Antibody variants against an ArsR family regulator

The binder, an antibody Fv, covers a stretch of strands and the adjoining loops and helices on an ArsR family transcriptional regulator. This surface mixes charged side chains with nonpolar ones. All structures and binding changes described here are computed predictions, not experimental observations.

Target sequence: MAVLTENIDLAALHKSASEACSVLKVLANTDRLLLLCQMSQNEYSVRGLEELTGIKQPTLSQQLTVLRNMEMVSTRREGKQIFYRIVSMEALAIMKVLYELYCKDGKGSKGYENDN

Starting binder: VH: QVQLVQSGAEVKKPGSSVKVSCKASGGEHGNIDIGWVRQAPGQGLEWVGSVEPDEGKTNYARKFQGRVTITADKSSNIAYMELTSLRFEDTAVYYCARQLIWERPRRRGLLSVDLDVWGQGTTVTVSS VL: QSALTQPPSASGSPGQSVTISCTGTYNDIGRYKVFSWYQQHAGKVPKLMIFENFLLASGVPDRFSGSKSGNTASLTVSGLQAEDEADYYCSSYDNSLKTLVFGGGTKLTVL

Predicted starting complex, target first:
Amino acid sequence: MAVLTENIDLAALHKSASEACSVLKVLANTDRLLLLCQMSQNEYSVRGLEELTGIKQPTLSQQLTVLRNMEMVSTRREGKQIFYRIVSMEALAIMKVLYELYCKDGKGSKGYENDN
Amino acid sequence: QVQLVQSGAEVKKPGSSVKVSCKASGGEHGNIDIGWVRQAPGQGLEWVGSVEPDEGKTNYARKFQGRVTITADKSSNIAYMELTSLRFEDTAVYYCARQLIWERPRRRGLLSVDLDVWGQGTTVTVSS
Amino acid sequence: QSALTQPPSASGSPGQSVTISCTGTYNDIGRYKVFSWYQQHAGKVPKLMIFENFLLASGVPDRFSGSKSGNTASLTVSGLQAEDEADYYCSSYDNSLKTLVFGGGTKLTVL
Repeated sequence: MAVLTENIDLAALHKSASEACSVLKVLANTDRLLLLCQMSQNEYSVRGLEELTGIKQPTLSQQLTVLRNMEMVSTRREGKQIFYRIVSMEALAIMKVLYELYCKDGKGSKGYENDN
Repeated sequence: QVQLVQSGAEVKKPGSSVKVSCKASGGEHGNIDIGWVRQAPGQGLEWVGSVEPDEGKTNYARKFQGRVTITADKSSNIAYMELTSLRFEDTAVYYCARQLIWERPRRRGLLSVDLDVWGQGTTVTVSS
Repeated sequence: QSALTQPPSASGSPGQSVTISCTGTYNDIGRYKVFSWYQQHAGKVPKLMIFENFLLASGVPDRFSGSKSGNTASLTVSGLQAEDEADYYCSSYDNSLKTLVFGGGTKLTVL
């Protein structure tokens, strides 16, 4: 804490904190967190994300729109399907920490993530 | 898992034409977007062009406009690149690659173009 | 001549880090916004390493990293190993020409 105050000015610190808070607000939603967790592993179509997460329409589309508008994901069209992938390095890094803290312990199980 | 297999090496005379094929397998039917890249001996990678699989829009590097025709046959999963009026400097390895085009809606025109799967290359030698 | 400029060579000793730059040769930041990086060993086909400026392609070790500042993209290889000796190409969609462009390439030598 004190070291940060010595090494950067307050305007820069406030800007960085605002940017970090913006990312955290996007992640502070169970559906968006689950979607980003899946997209940290691969690109997926909307149907693929529905199957992997169990999130139904219209909620699924609404949450994907939030993620896209916040530039957490990018899209690719393939025929009539739209594929999503994570493009936020910050979100990806935070997701890895969350996995280590909440999900890694005792993960010798054969959960659905192992079947994917 | 997508794999791309190209046609064999070709030796051509100046002024003639070459048509290189690229067969996609292990992936999906007819929706694989193929781009073409060449590499002359001892030189770097050079974009040749692509054709959009659904609408048929072409994207040819300006250097090749008027001499290149890129097509794709969705029923066979084969893409083709034909280069006409061959010159000695067209001697190169010609690669096909799967082209993935990603975009972010808030930044129109912000594209990520990834060539994530490559064919083995086709050597085209132009000599007299 | 490529619109994306790379140094023709770079070198480092095993275990060290090397950074390869890729700079748009003309003007504004809006022309080259998103960069990819490719590795090509001698006699082999190119391999995608980095996309979206900084994301690792599947199977690429995390000692490779990418970044972008303004009109310049950078590829950093840390913990340099003999197998990293290869040619490295940056690529970006050129928003003026509306086509994909490659840098001239950098030969990385491991000393």

Binder residues are marked HC (heavy chain) or LC (light chain), and unmarked residues belong to the target. Numbering is sequential along each chain. At the start, CDR-H3 lies along the target's strands around T75 and R76, while CDR-L2 meets R85, V87 and M89. Each variant is made from and compared with the best design so far, called the parent.

Is HC I101F likely to hurt the interaction with the target? No, it is predicted to help, and this variant becomes the parent. In CDR-H3, both isoleucine and phenylalanine only graze T75 and R76, so direct contact does not explain the gain. Elsewhere, HC R104 and HC R106 add contacts with E71, and LC L55 reaches M89, suggesting an indirect effect on how the loops sit.

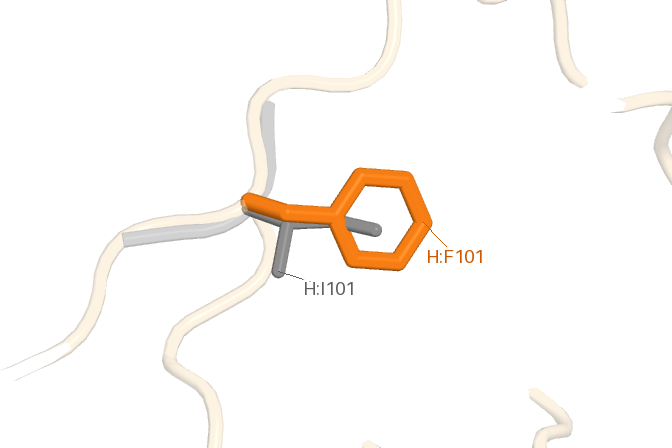
HC I101F, with the old side chain gray and the new one orange; target residues, blue in close-ups, are too distant to be drawn here. Throughout, dashed lines are the polar contacts of just the one model drawn; the text counts only contacts that most of the models share.

Is HC R98G/HC L100Y/LC L55Q beneficial, detrimental or neutral? Strongly detrimental in the prediction, so the parent stays. In the parent, HC R98 sits near the like-charged R76, HC L100 rests against R76, and LC L55 covers V87 and M89. The variant cannot be placed reliably on the target. A polar glutamine may suit that nonpolar patch poorly, but the edits cannot be judged separately.

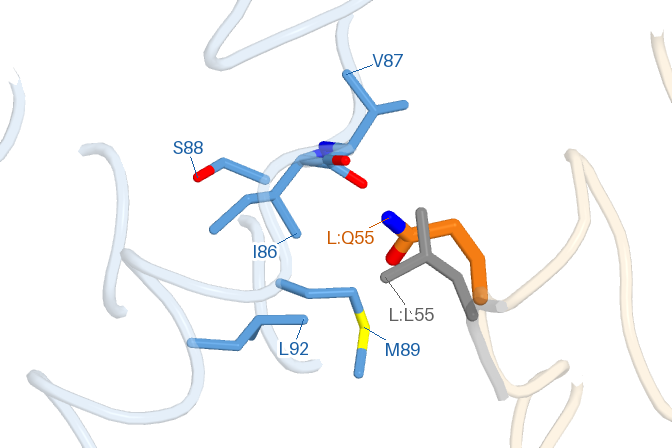
LC L55Q laid onto the parent's pose, beside target I86, V87, S88, M89 and L92.

What does HC R106L do to the interaction? Nothing notable; it is predicted to hold, and the parent is kept. Leucine loses the arginine's hydrogen bond to the N69 backbone but retains both the packing and the backbone hydrogen bond with E71. The positive charge at this CDR-H3 position therefore seems dispensable.

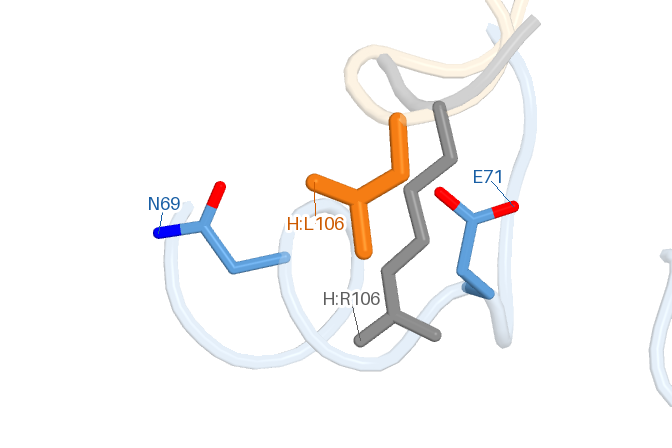
HC R106L with target N69 and E71.

Does HC G30D/HC L100D/LC E52I leave affinity intact? No, predicted affinity drops, and the edits are discarded. HC D30 in CDR-H1 finds no stable partner, and HC D100 adds a salt bridge with R76. LC I52 still touches V87 but cannot keep the glutamate's salt bridge with R85. The binder also shifts, taking HC W102 off F83 and Y84. These losses may outweigh the new charge pair.

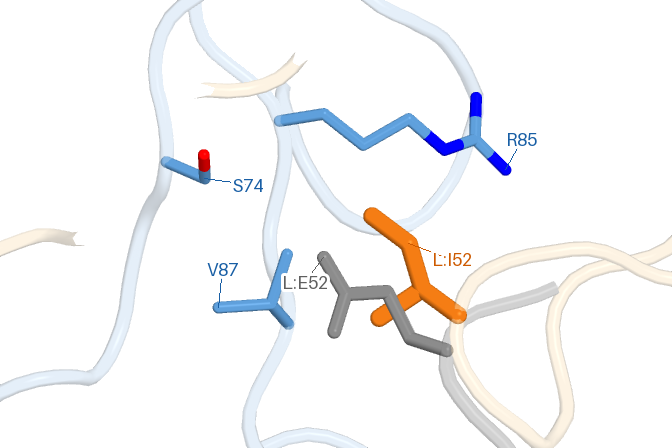
LC E52I with target S74, R85 and V87.

Would you expect HC W102Y to hurt the interaction? Yes, it is predicted to hurt badly, and the parent stands. This CDR-H3 tryptophan spreads across E43, S74, T75, R76, F83, Y84 and R85. Tyrosine hydrogen-bonds to E43 and R76 but gives up S74, T75, F83 and Y84, while HC R104 and HC R106 lose interactions with E71. The new polar bonds apparently cannot replace the broad face of the indole ring.

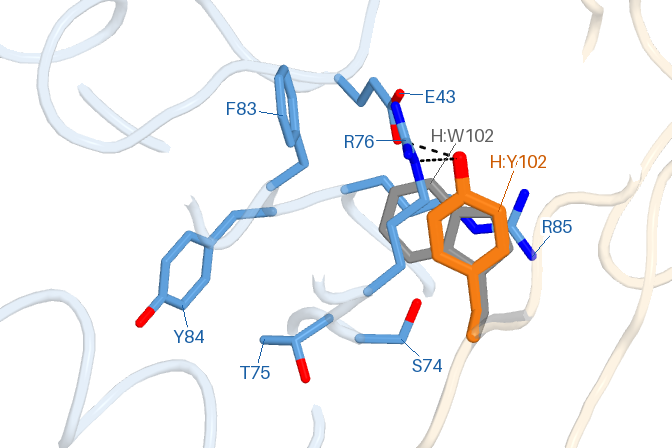
HC W102Y among target E43, S74, T75, R76, F83, Y84 and R85.

Which word fits HC W102I: beneficial, detrimental or neutral? Detrimental, by a large predicted margin, so tryptophan stays. No trustworthy bound arrangement emerges for this variant. Isoleucine is nonpolar but small and branched, which suggests that the site needs size and flatness as well as hydrophobicity.

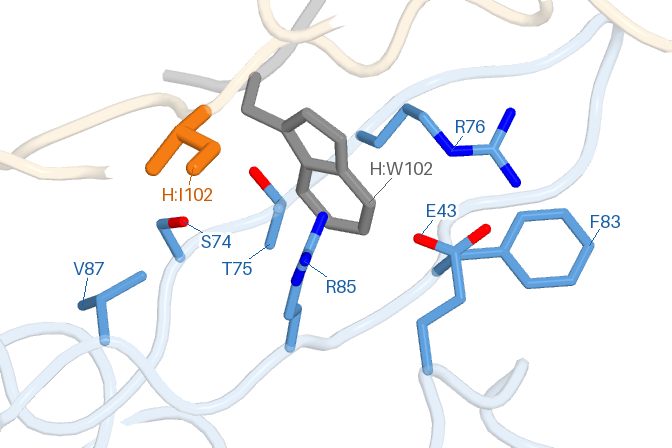
HC W102I with target E43, S74, T75, R76, F83, R85 and V87.

How does LC L55F affect the interaction? It tightens the modelled interaction and is carried forward. Leucine in CDR-L2 touches V87 and M89, and phenylalanine extends that reach to S88 and L92. HC R104 also gains a hydrogen bond to the V87 backbone, while LC E52 leaves V87. Fuller coverage of this largely nonpolar patch plausibly helps in this parent.

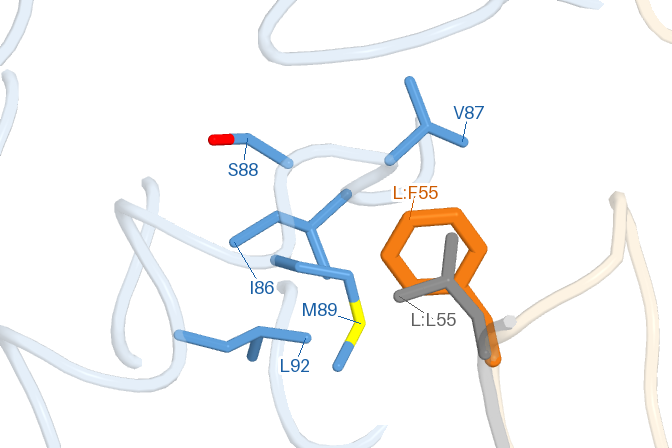
LC L55F beside target I86, V87, S88, M89 and L92.

Is affinity unchanged by HC P105S/HC R108I/HC D114E? No, computed affinity increases, giving a new parent. Within CDR-H3, HC P105 leans on R68, whereas the serine lies against E71 and hydrogen-bonds to it. HC E114 preserves the aspartate's salt bridge with R85, and neither residue at HC 108 has a lasting target contact. Elsewhere, HC H29 meets E78 as HC N31 and HC R98 let go of it. The serine's bond may contribute, but no edit is tested alone.

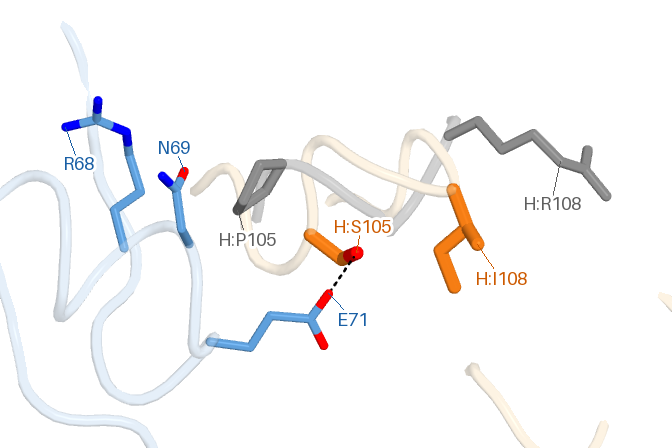
HC P105S/HC R108I with target R68, N69 and E71.

Is LC F55L likely to harm the interaction? No, predicted binding stays about the same, and the parent keeps phenylalanine. The ring now rests on I86, V87 and L92, while leucine only brushes I86 and L92. Neighbouring LC F54 picks up L92, perhaps compensating. The advantage of phenylalanine thus appears to depend on the rest of the design.

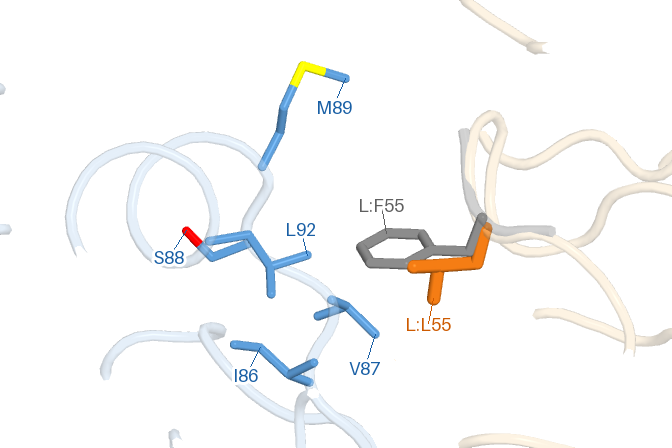
LC F55L beside target I86, V87, S88, M89 and L92.

Would you call HC E103S/HC R104N/HC S105G beneficial, detrimental or neutral? Severely detrimental, as modelled, and the parent remains. HC S103 keeps the backbone pairing with T75. However, HC N104 trades the arginine's V87 contact for E71, and HC G105 loses the serine's hold on E71, merely skimming R68. Lost contacts and a more flexible loop could both matter, though each edit's share is unknown.

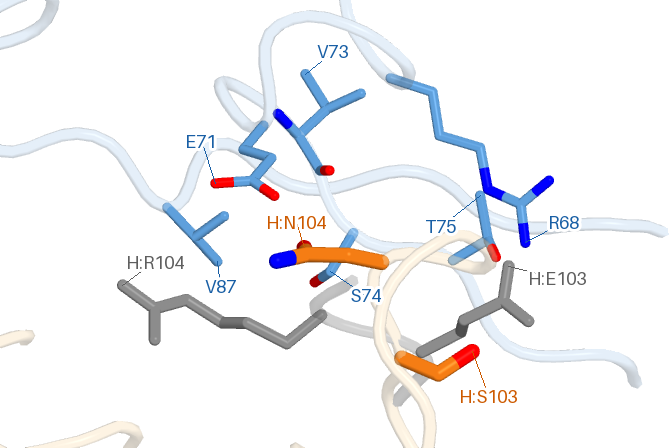
HC E103S/HC R104N with target R68, E71, V73, S74, T75 and V87.

What does HC E114Q do to the interaction? It is predicted to loosen it, so glutamate is retained. Glutamine has nearly the same shape but no charge, and the salt bridge with R85 becomes a hydrogen bond. This close comparison suggests that the negative charge itself matters.

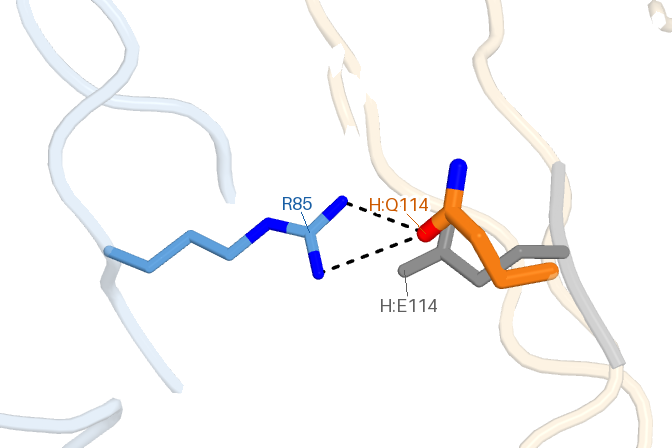
HC E114Q with target R85.

Does HC W102Q/LC E52W/LC F54M preserve affinity? No, expected affinity falls sharply, and the variant is set aside. The edits replace the tryptophan lying across the strands, an acid paired with R85, and a ring touching M89. The new contacts are unknown because the variant's placement is uncertain. Losing HC W102 could be enough, given the single edits there, but the others may add to the damage.

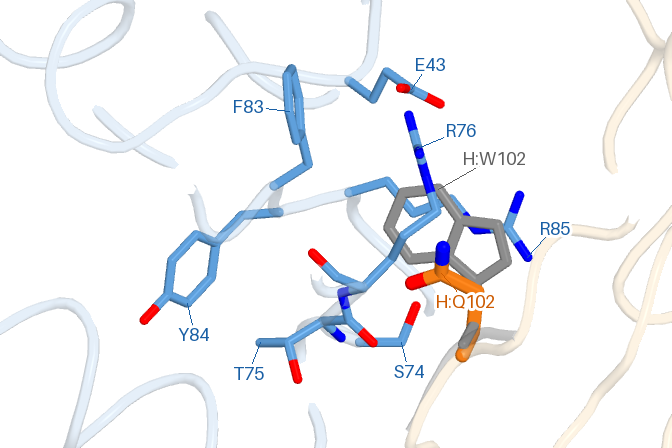
HC W102Q laid onto the parent's pose, with target E43, S74, T75, R76, F83, Y84 and R85.

Is HC I34A/HC L111K/LC F51A likely to weaken the interaction? No, it is predicted to strengthen it, and all three edits are kept. Neither HC position holds a steady target contact before or after. In the framework, LC F51 presses against R85, which alanine hardly reaches. LC E52 gains a hydrogen bond to S74 and leaves V87, while LC F54 takes over V87 and L92 from LC F55. Removing the ring may let CDR-L2 resettle, although the HC edits could also act indirectly.

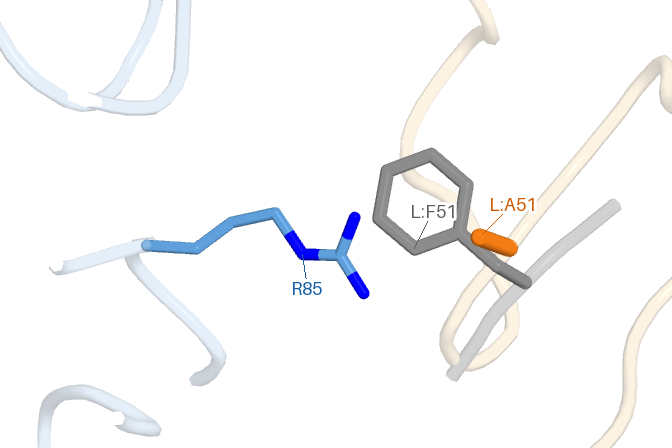
LC F51A with target R85.

Is HC L100Y/HC R106G/LC F55P best described as beneficial, detrimental or neutral? Detrimental, with a large predicted loss, so the parent is unchanged. HC Y100 lies against R76 as leucine does, and HC G106 replaces an arginine that now lacks a stable partner. LC F55 touches N42 and R85 in this parent, whereas proline only grazes I86. The hydrogen bond from HC S105 to E71 also disappears. Glycine and proline may disturb their loops, but neither is isolated.

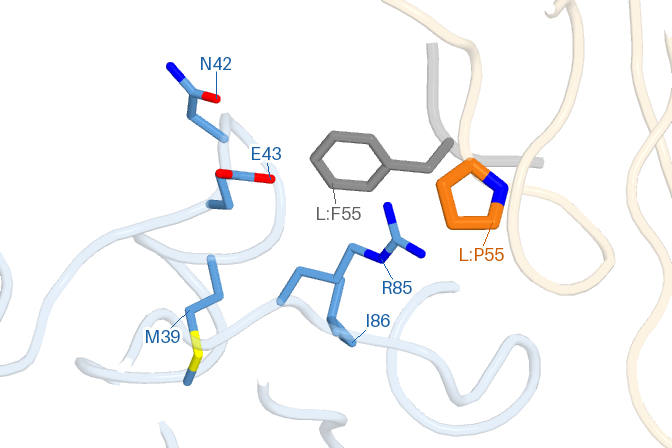
LC F55P with target M39, N42, E43, R85 and I86.

The best design overall carries HC I34A/I101F/P105S/R108I/L111K/D114E and LC F51A/L55F. It is predicted to bind far better than the starting binder, with a confidently modelled interface.

Final binder: VH: QVQLVQSGAEVKKPGSSVKVSCKASGGEHGNIDAGWVRQAPGQGLEWVGSVEPDEGKTNYARKFQGRVTITADKSSNIAYMELTSLRFEDTAVYYCARQLFWERSRRIGLKSVELDVWGQGTTVTVSS VL: QSALTQPPSASGSPGQSVTISCTGTYNDIGRYKVFSWYQQHAGKVPKLMIAENFFLASGVPDRFSGSKSGNTASLTVSGLQAEDEADYYCSSYDNSLKTLVFGGGTKLTVL

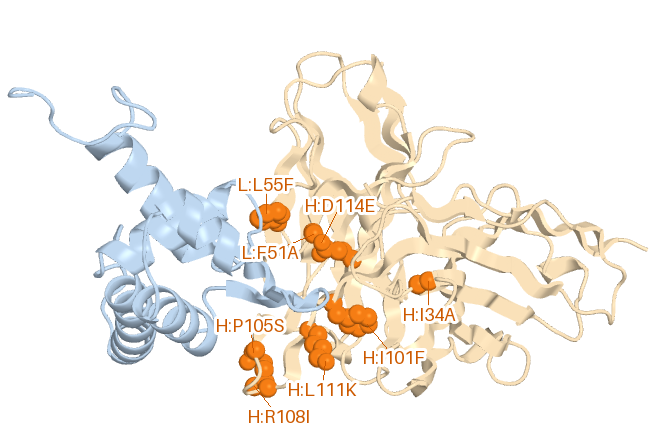
The final complex, with the target pale blue, the binder pale orange and the side chains that differ from the start as orange spheres.

Against this target, the predictions favor tryptophan at HC 102, spread across the strands, and negative charge facing R85, clearly at HC 114 and probably at LC 52. The favored design also has phenylalanine at HC 101, leucine at HC 100 against R76, and backbone pairing between HC 103 and T75. HC R104 lies on V87, while the HC S105 hydroxyl and the HC R107 charge engage E71. Nonpolar side chains at LC 54 and LC 55 appear to suit the surface around V87, M89 and L92, and a small residue is accommodated at LC 51.

The predictions argue against shrinking HC W102 or neutralizing HC E114. Less firmly, because the evidence comes from combined edits, they disfavor new glycines in CDR-H3, tyrosine or aspartate at HC 100, nonpolar residues at LC 52, and glutamine or proline at LC 55.